# Design review: a minibinder for a Gordonia TY-Chap domain protein

The starting design was a helical minibinder of 66 residues, modelled against a TY-Chap N-terminal domain-containing protein from Gordonia.

Target sequence: MTTSPEQIITDTWRDFTEDLAARLGDLAPGRFDFLEAFRASDRLQLITFRATKPGRIRCTIADDALGDDGHSDAALTSAGFRHLPSRREHVLDITRHQHGVTAVHCIRLLRETWDIPFPTFLLLRDACRTATPFADHAPLYSAATKRHLWAVPDLED

Starting design: KKMTKKEEALELLKEKGYSDPFARAVVAFLFFFKDKLTEEEFEAFVEQMFKKYKEPFEIVFNAFNQ

The binder's second helix lay across a largely hydrophobic surface, running from target Phe38 and Ala40, past Thr120, Phe121 and Phe118, to the helix bearing Pro5, Ile8 and Ile9. The binder's preceding loop formed a backbone hydrogen bond with target Ala40, and its third helix reached target Asp115 and Pro117.

All structures, and all verdicts on whether binding rose, fell or held, came from computation rather than measurement. Each mutant was built on and compared with the incumbent, the best design up to that point. Residues belong to the binder unless identified as the target's.

## F33L

Phe33, in the second helix, lay against target Pro5, Ile8, Ile9 and Phe118. Replacing it with leucine was computed to be favorable, and the mutant became the incumbent. Leu33 touched only target Ile8, but Phe29 now reached target Ile9 and Leu37 reached target Ile8. The smaller side chain may have let its neighbors settle closer.

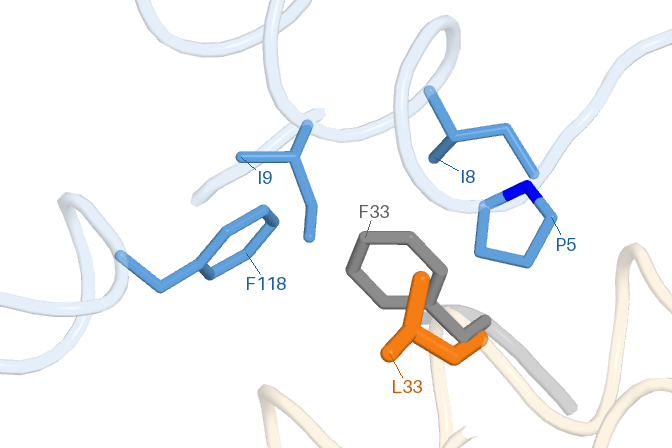
F33L beside target Pro5, Ile8, Ile9 and Phe118, with the old side chain gray, the new one orange and target residues blue. Each close-up shows one of several predicted models, with close polar atoms joined by dashes; the text goes by what most predictions agree on, which may be fewer bonds.

## F22E+A28H

In the second helix, Phe22 rested on target Phe38, Arg39, Ala40 and Phe121, and Ala28 on target Thr120. Predicted affinity fell. His28 added target Leu149 and Val152, but Glu22 met only target Ser41, and Tyr18, Ser19 and Pro21 lost their hold on target Ala40 and Phe38. A carboxylate probably suited this nonpolar site poorly, though the mutations were not separated.

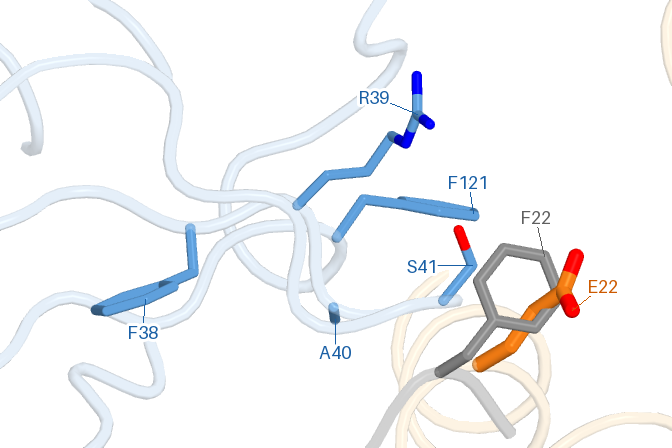
F22E with target Phe38, Arg39, Ala40, Ser41 and Phe121.

## F22I+R24P+L33F+L37F

This mutant altered Phe22 in its site by target Phe38 and Phe121, Arg24, which grazed target Leu155, and Leu33 and loop residue Leu37, both on target Ile8. It was far less likely to bind, by the model, and had no reliable placement. Proline may have disrupted the second helix, but the other mutations could also have contributed.

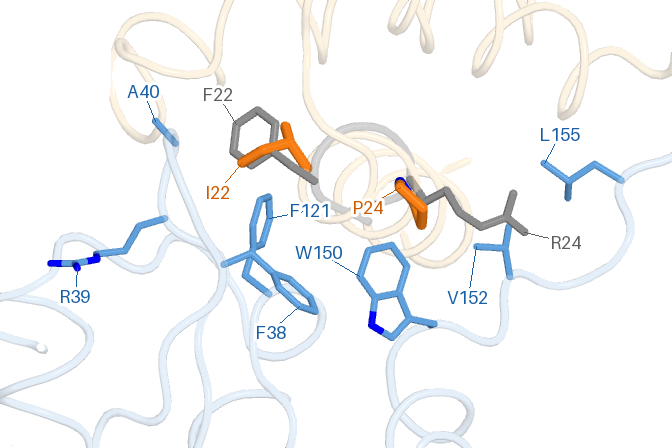
F22I+R24P near target Phe38, Phe121, Val152 and Leu155.

## G17Y+Y18H

In the loop before the second helix, Gly17 brushed target Ala40 and Tyr18 leaned on it. The pair was predicted to weaken binding. The binder shifted, with Tyr17 hydrogen-bonding to the backbone of target Pro153 and touching target Leu155. His18 found no stable partner, and Ser19 lost its backbone bond to target Ala40, which the new contacts apparently did not repay.

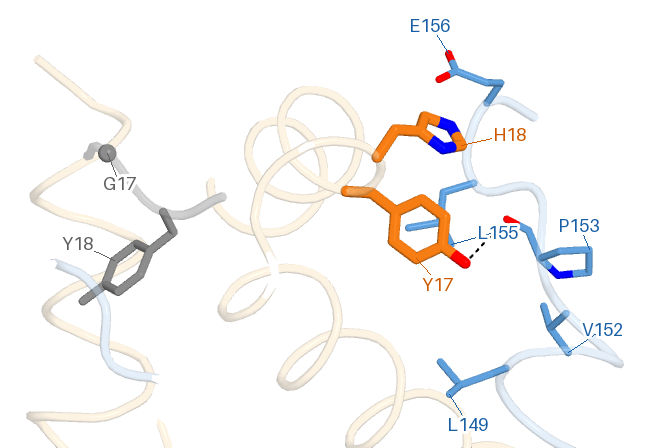
G17Y+Y18H near target Val152, Pro153 and Leu155, with the old binder overlaid on the new pose.

## E11L

Glu11, in the first helix, had no lasting contact with the target. Leucine there was predicted to be neutral and was not retained. It too stayed clear of the target, which probably explained the indifference, although Arg24 now lay against target Leu155.

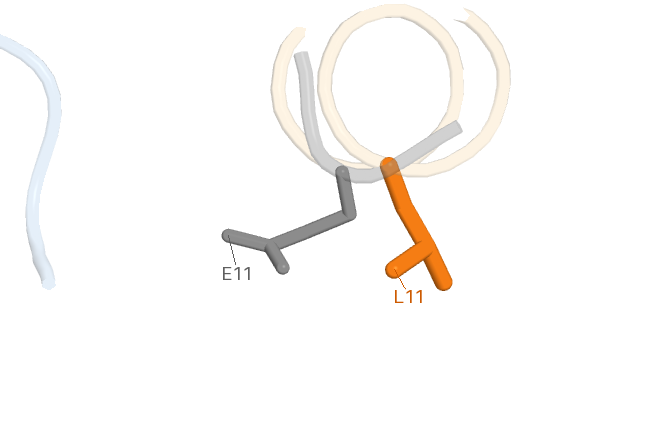
E11L, with no target residue close enough to draw.

## K36W

Lys36, at the end of the second helix, rested on target Ile8. Tryptophan was computed to be unfavorable. It still touched target Ile8, and Phe50 gained target Pro117, so the contacts did not explain the decline.

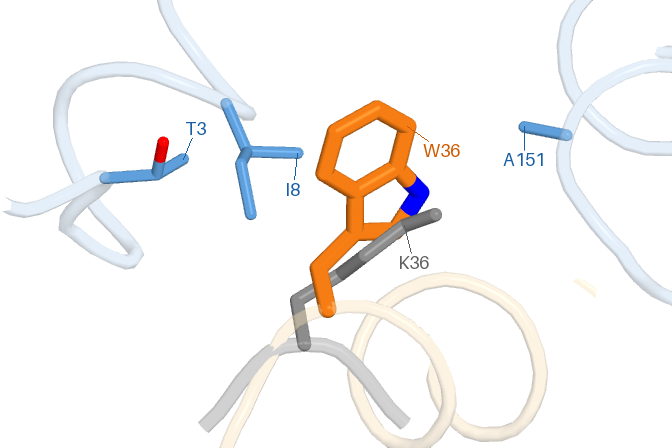
K36W with target Thr3, Ile8 and Ala151.

## F29R

Phe29, midway along the second helix, sat among target Ile9, Phe118 and Phe121. With arginine, predicted affinity fell sharply and the model could not place the binder with confidence. This single mutation suggested that the site depended on a large nonpolar ring, which a charged side chain could not replace.

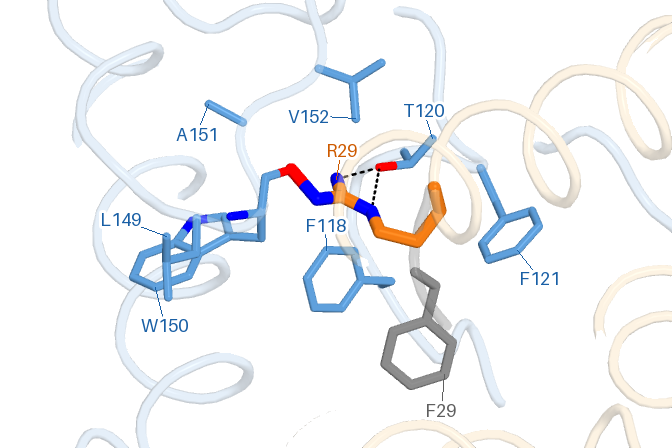
F29R near target Phe118, Thr120 and Phe121.

## A28F

Ala28 faced target Thr120 from the second helix. Phenylalanine was predicted to be deleterious, even though it kept that contact and added target Val152. As with the earlier histidine, reaching further brought no benefit, perhaps because a small residue let the helix lie closer.

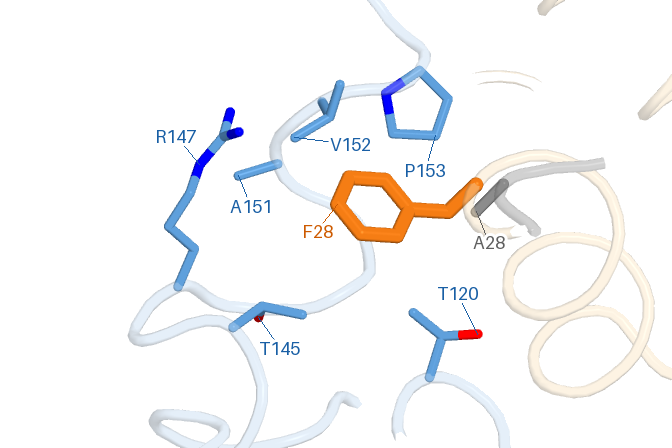
A28F with target Thr120, Val152 and Pro153.

## Y18H+S19E

Both loop residues engaged target Ala40, Tyr18 by packing and Ser19 through a backbone hydrogen bond. The mutant was less likely to bind, by the model. Neither replacement held onto the target, and the binder moved, bringing Leu10 against target Leu155. Both His18 mutants thus lost the loop's attachment, though neither isolated histidine as the cause.

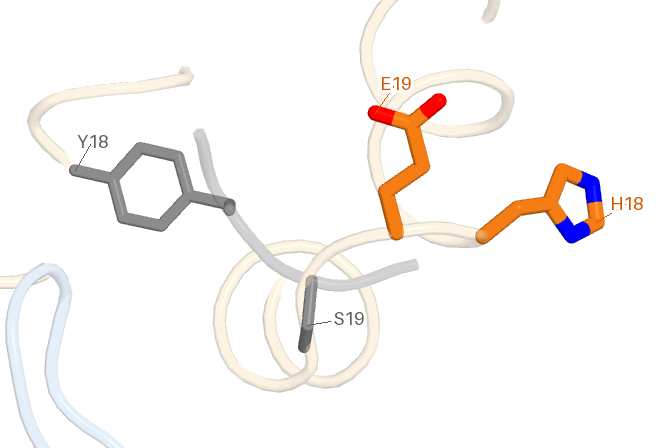
Y18H+S19E, with the old binder overlaid on the new pose and no target residue close enough to draw.

## F22V+R24M+F29Y+F31L

Within the second helix, Phe22 and Phe29 both touched target Phe121 and their respective neighboring patches, while Arg24 and Phe31 only skimmed target Leu155 and Pro153. The combination was predicted to weaken binding severely, leaving no dependable pose. Altering both central phenylalanines was a plausible cause, but no mutation could be singled out.

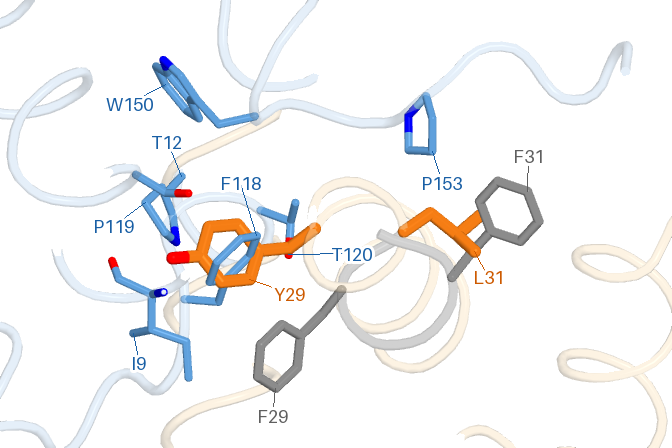
F29Y+F31L overlaid on the earlier design's pose, near target Ile9, Phe118 and Pro153.

## V26D+F29V

Val26 contacted target Phe121, and Phe29, a helical turn away, contacted target Ile9, Phe118 and Phe121. The pair was computed to be strongly unfavorable, and no trustworthy complex emerged. Aspartate would have put charge against an aromatic ring while valine left space unfilled, and either might have been enough.

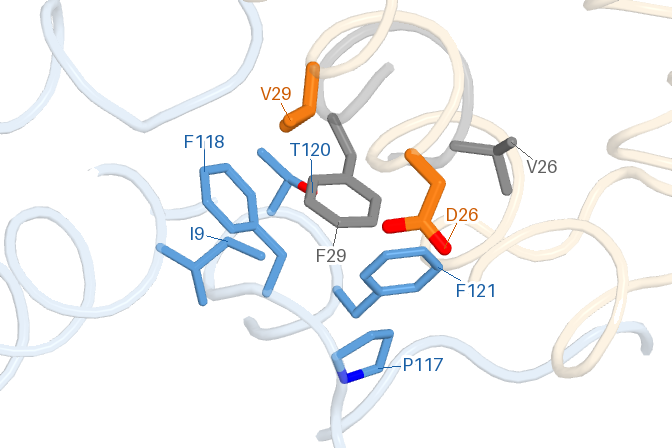
V26D+F29V overlaid on the earlier design's pose, with target Ile9, Phe118 and Phe121.

## L33Y

Leu33 lay against target Ile8. With tyrosine, predicted affinity fell steeply and the binder's position became uncertain. Leucine had already outperformed phenylalanine here, so the site seemed to have limited room for a ring and even less tolerance for an added hydroxyl.

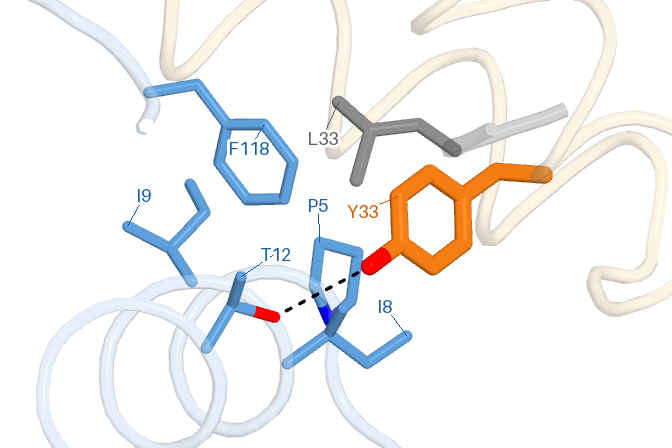
L33Y among target Pro5, Ile8, Ile9, Thr12 and Phe118.

## A25E+F32L+L37W+K52V

Ala25 touched target Thr120 and Phe121, with a backbone hydrogen bond to the former, and Phe32 touched target Ile8, Phe118 and Leu149. Leu37 met target Pro5 and Ile8, while Lys52, in the third helix, grazed target Trp114 and Asp115. The mutant was predicted to be highly deleterious and lacked a credible pose. Glutamate may have crowded the close approach at position 25, among other possible causes.

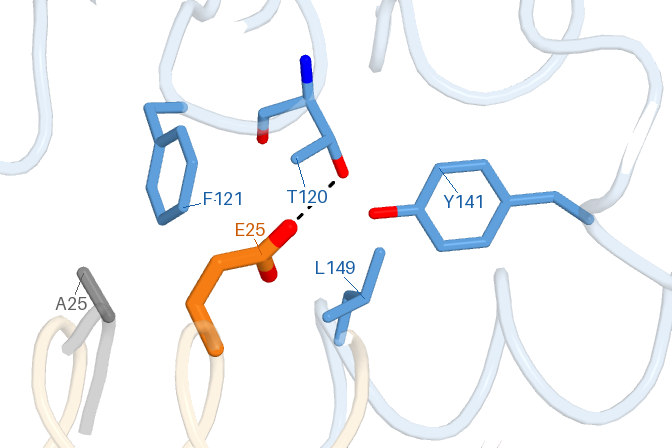
A25E near target Thr120, Phe121, Tyr141 and Leu149.

## F32Y+E41Q

Phe32 bridged target Ile8, Phe118 and Leu149, whereas Glu41, in the third helix, had no regular partner. These mutations were predicted to strengthen binding, and both passed into the new incumbent. Tyr32 kept target Ile8 and Phe118 but not Leu149, and Gln41 formed a hydrogen bond to target Thr2. The gain could have come from that bond, the more polar ring, or both.

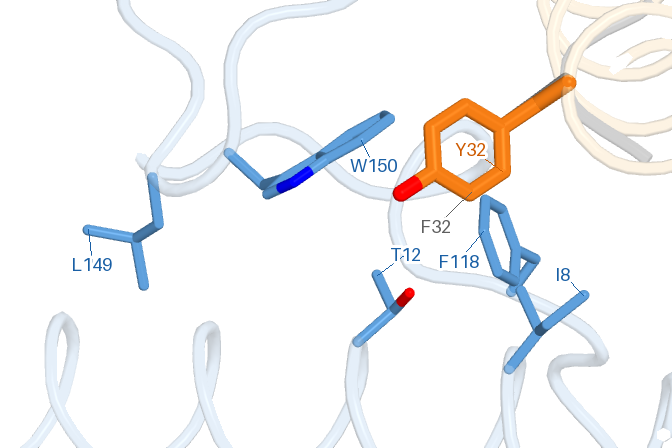
F32Y with target Ile8, Thr12, Phe118 and Leu149.

## A25S+K52G

Ala25 sat against target Thr120 and Phe121, and Lys52 touched target Asp115 and hydrogen-bonded to the backbone of target Trp114. Predicted affinity fell. Ser25 kept alanine's contacts and added a hydrogen bond to the backbone of target Thr120, and Tyr53 reached target Phe121, but Gly52 lost touch with the target. Glycine, which also tends to destabilize helices, was the likelier liability, though it was not tested alone.

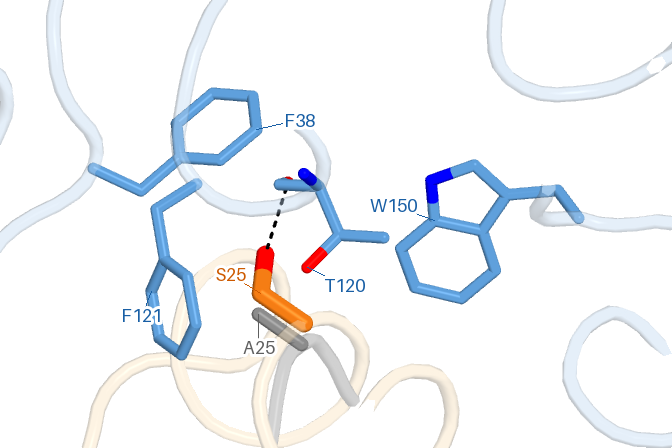
A25S near target Phe38, Thr120 and Phe121.

## F50K

Phe50, in the third helix, contacted target Pro117. Lysine was computed to be neutral, so the incumbent stood. Lys50 made no persistent contact, but the binder shifted and Leu33 picked up target Pro5 and Phe118, possibly offsetting the loss.

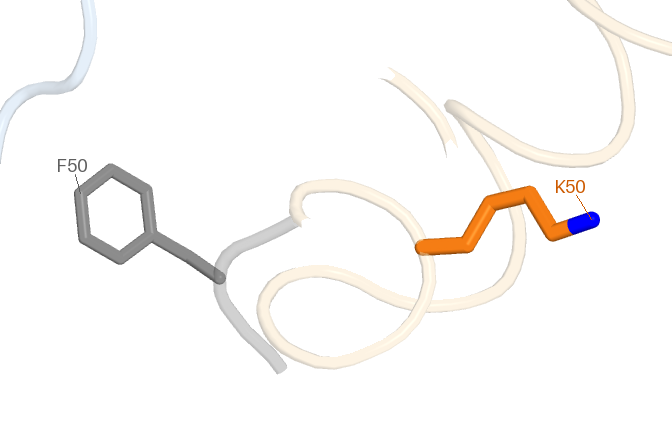
F50K, with the old binder overlaid on the new pose and no target residue close enough to draw.

## V27I+K36R

In the second helix, Val27 had no consistent partner and Lys36 touched target Ile8. Predicted affinity was essentially unchanged, and neither mutation was kept. Ile27 reached target Val152, while Arg36 preserved the contact with target Ile8, as might be expected of another long, basic side chain.

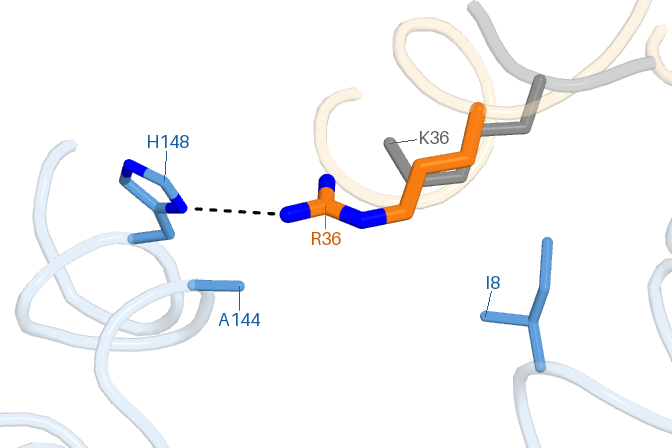
K36R with target Ile8, Ala144 and His148.

## E7Q+E8I+P21D+F22Y

Glu7 and Glu8, in the first helix, did not engage the target. Pro21 touched target Phe38, and Phe22 touched target Arg39, Ala40 and Phe121. The mutant was more likely to bind, by the model, and became the incumbent with all four mutations.

Asp21 kept target Phe38 and formed a salt bridge with target Arg43, while Tyr22 retained phenylalanine's partners and added target Phe38. Gln7 met target Leu155, and the binder's Ile8 stayed out of contact. Ser19 lost its hydrogen bonds to the backbone of target Arg39 and Ala40. The salt bridge and fuller aromatic packing may have outweighed that loss, but their shares were unresolved.

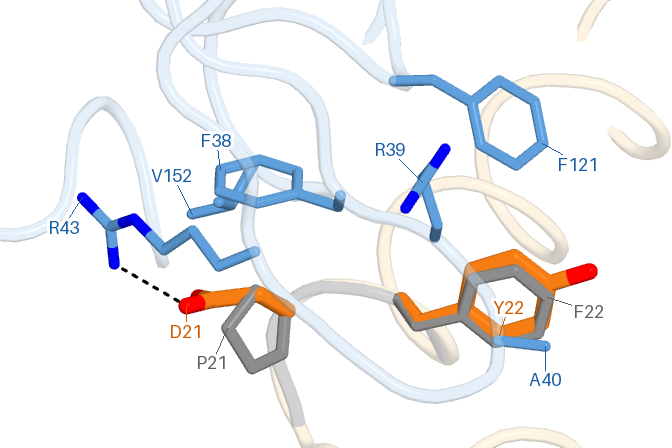
P21D+F22Y with target Phe38, Arg39, Ala40, Arg43 and Phe121, with the old binder overlaid on the new pose.

## F57Y

Phe57, in the fourth helix, made no sustained contact with the target. Tyrosine was predicted to be beneficial and was adopted. Tyr57 only grazed target Pro117 and Phe121, but Phe29 gained target Pro117, and Tyr53 gained packing and a hydrogen bond with target Asp115, while Arg24 left target Val152. The benefit was probably indirect, through the seating of neighboring residues.

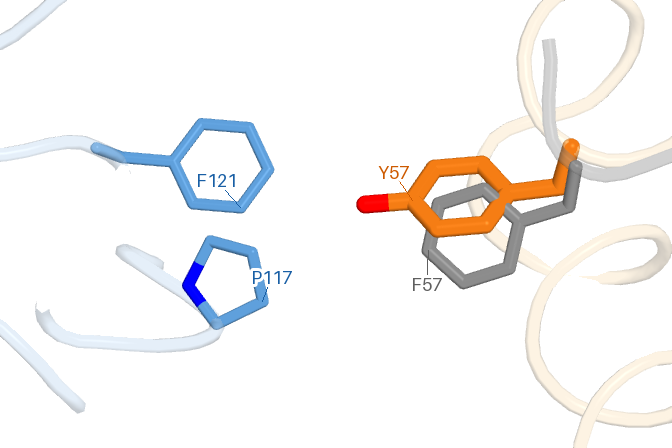
F57Y beside target Pro117 and Phe121.

## The resulting design

The best design carried E7Q+E8I+P21D+F22Y+F32Y+F33L+E41Q+F57Y. Its predicted binding was far stronger than that of the starting design, and its interface was modelled with confidence.

Final design: KKMTKKQIALELLKEKGYSDDYARAVVAFLFYLKDKLTEEQFEAFVEQMFKKYKEPYEIVFNAFNQ

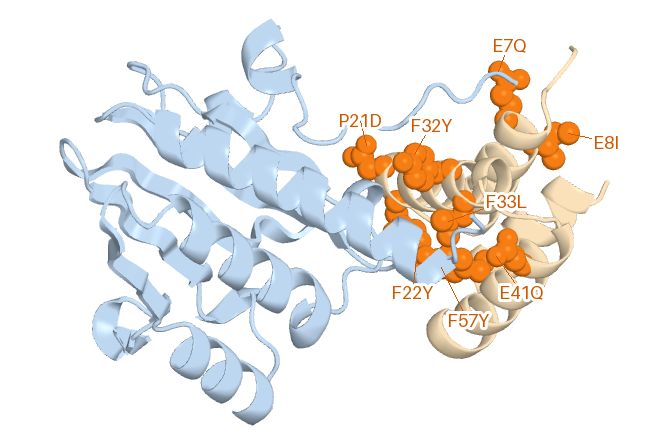
The whole final complex, with the target pale blue, the binder pale orange and side chains that differ from the start as orange spheres.

## What this target wanted from a binder

The predictions favored a helix presenting a hydrophobic face to target Phe121, Phe118, Ile8 and Ile9. Its core was an aromatic residue at position 22, Val26, and Phe29, with small residues at positions 25 and 28 beside target Thr120. Toward the target's N-terminal helix, they favored leucine over either aromatic tried at position 33, supported by Tyr32, Leu37, Phe45 and lysine or arginine at position 36.

Polar contacts belonged around that core: Asp21 opposite target Arg43, Lys52 and Tyr53 at target Asp115, and Tyr57 near target Pro117. Tyr18 remained on target Ala40. Asp21, Tyr22 and Tyr32 were favored only in combinations, and the Gln41 hydrogen bond did not appear in the final interface.

The predictions argued most directly against arginine at position 29, tyrosine at 33, phenylalanine at 28 and tryptophan at 36. Combined mutants also cautioned against acids at 22, 25 or 26, branched aliphatic residues at 22, histidine at 18, proline at 24 and glycine at 52. Extra contacts with the target's C-terminal tail did not reliably raise predicted affinity, so the fit of the central helix came first.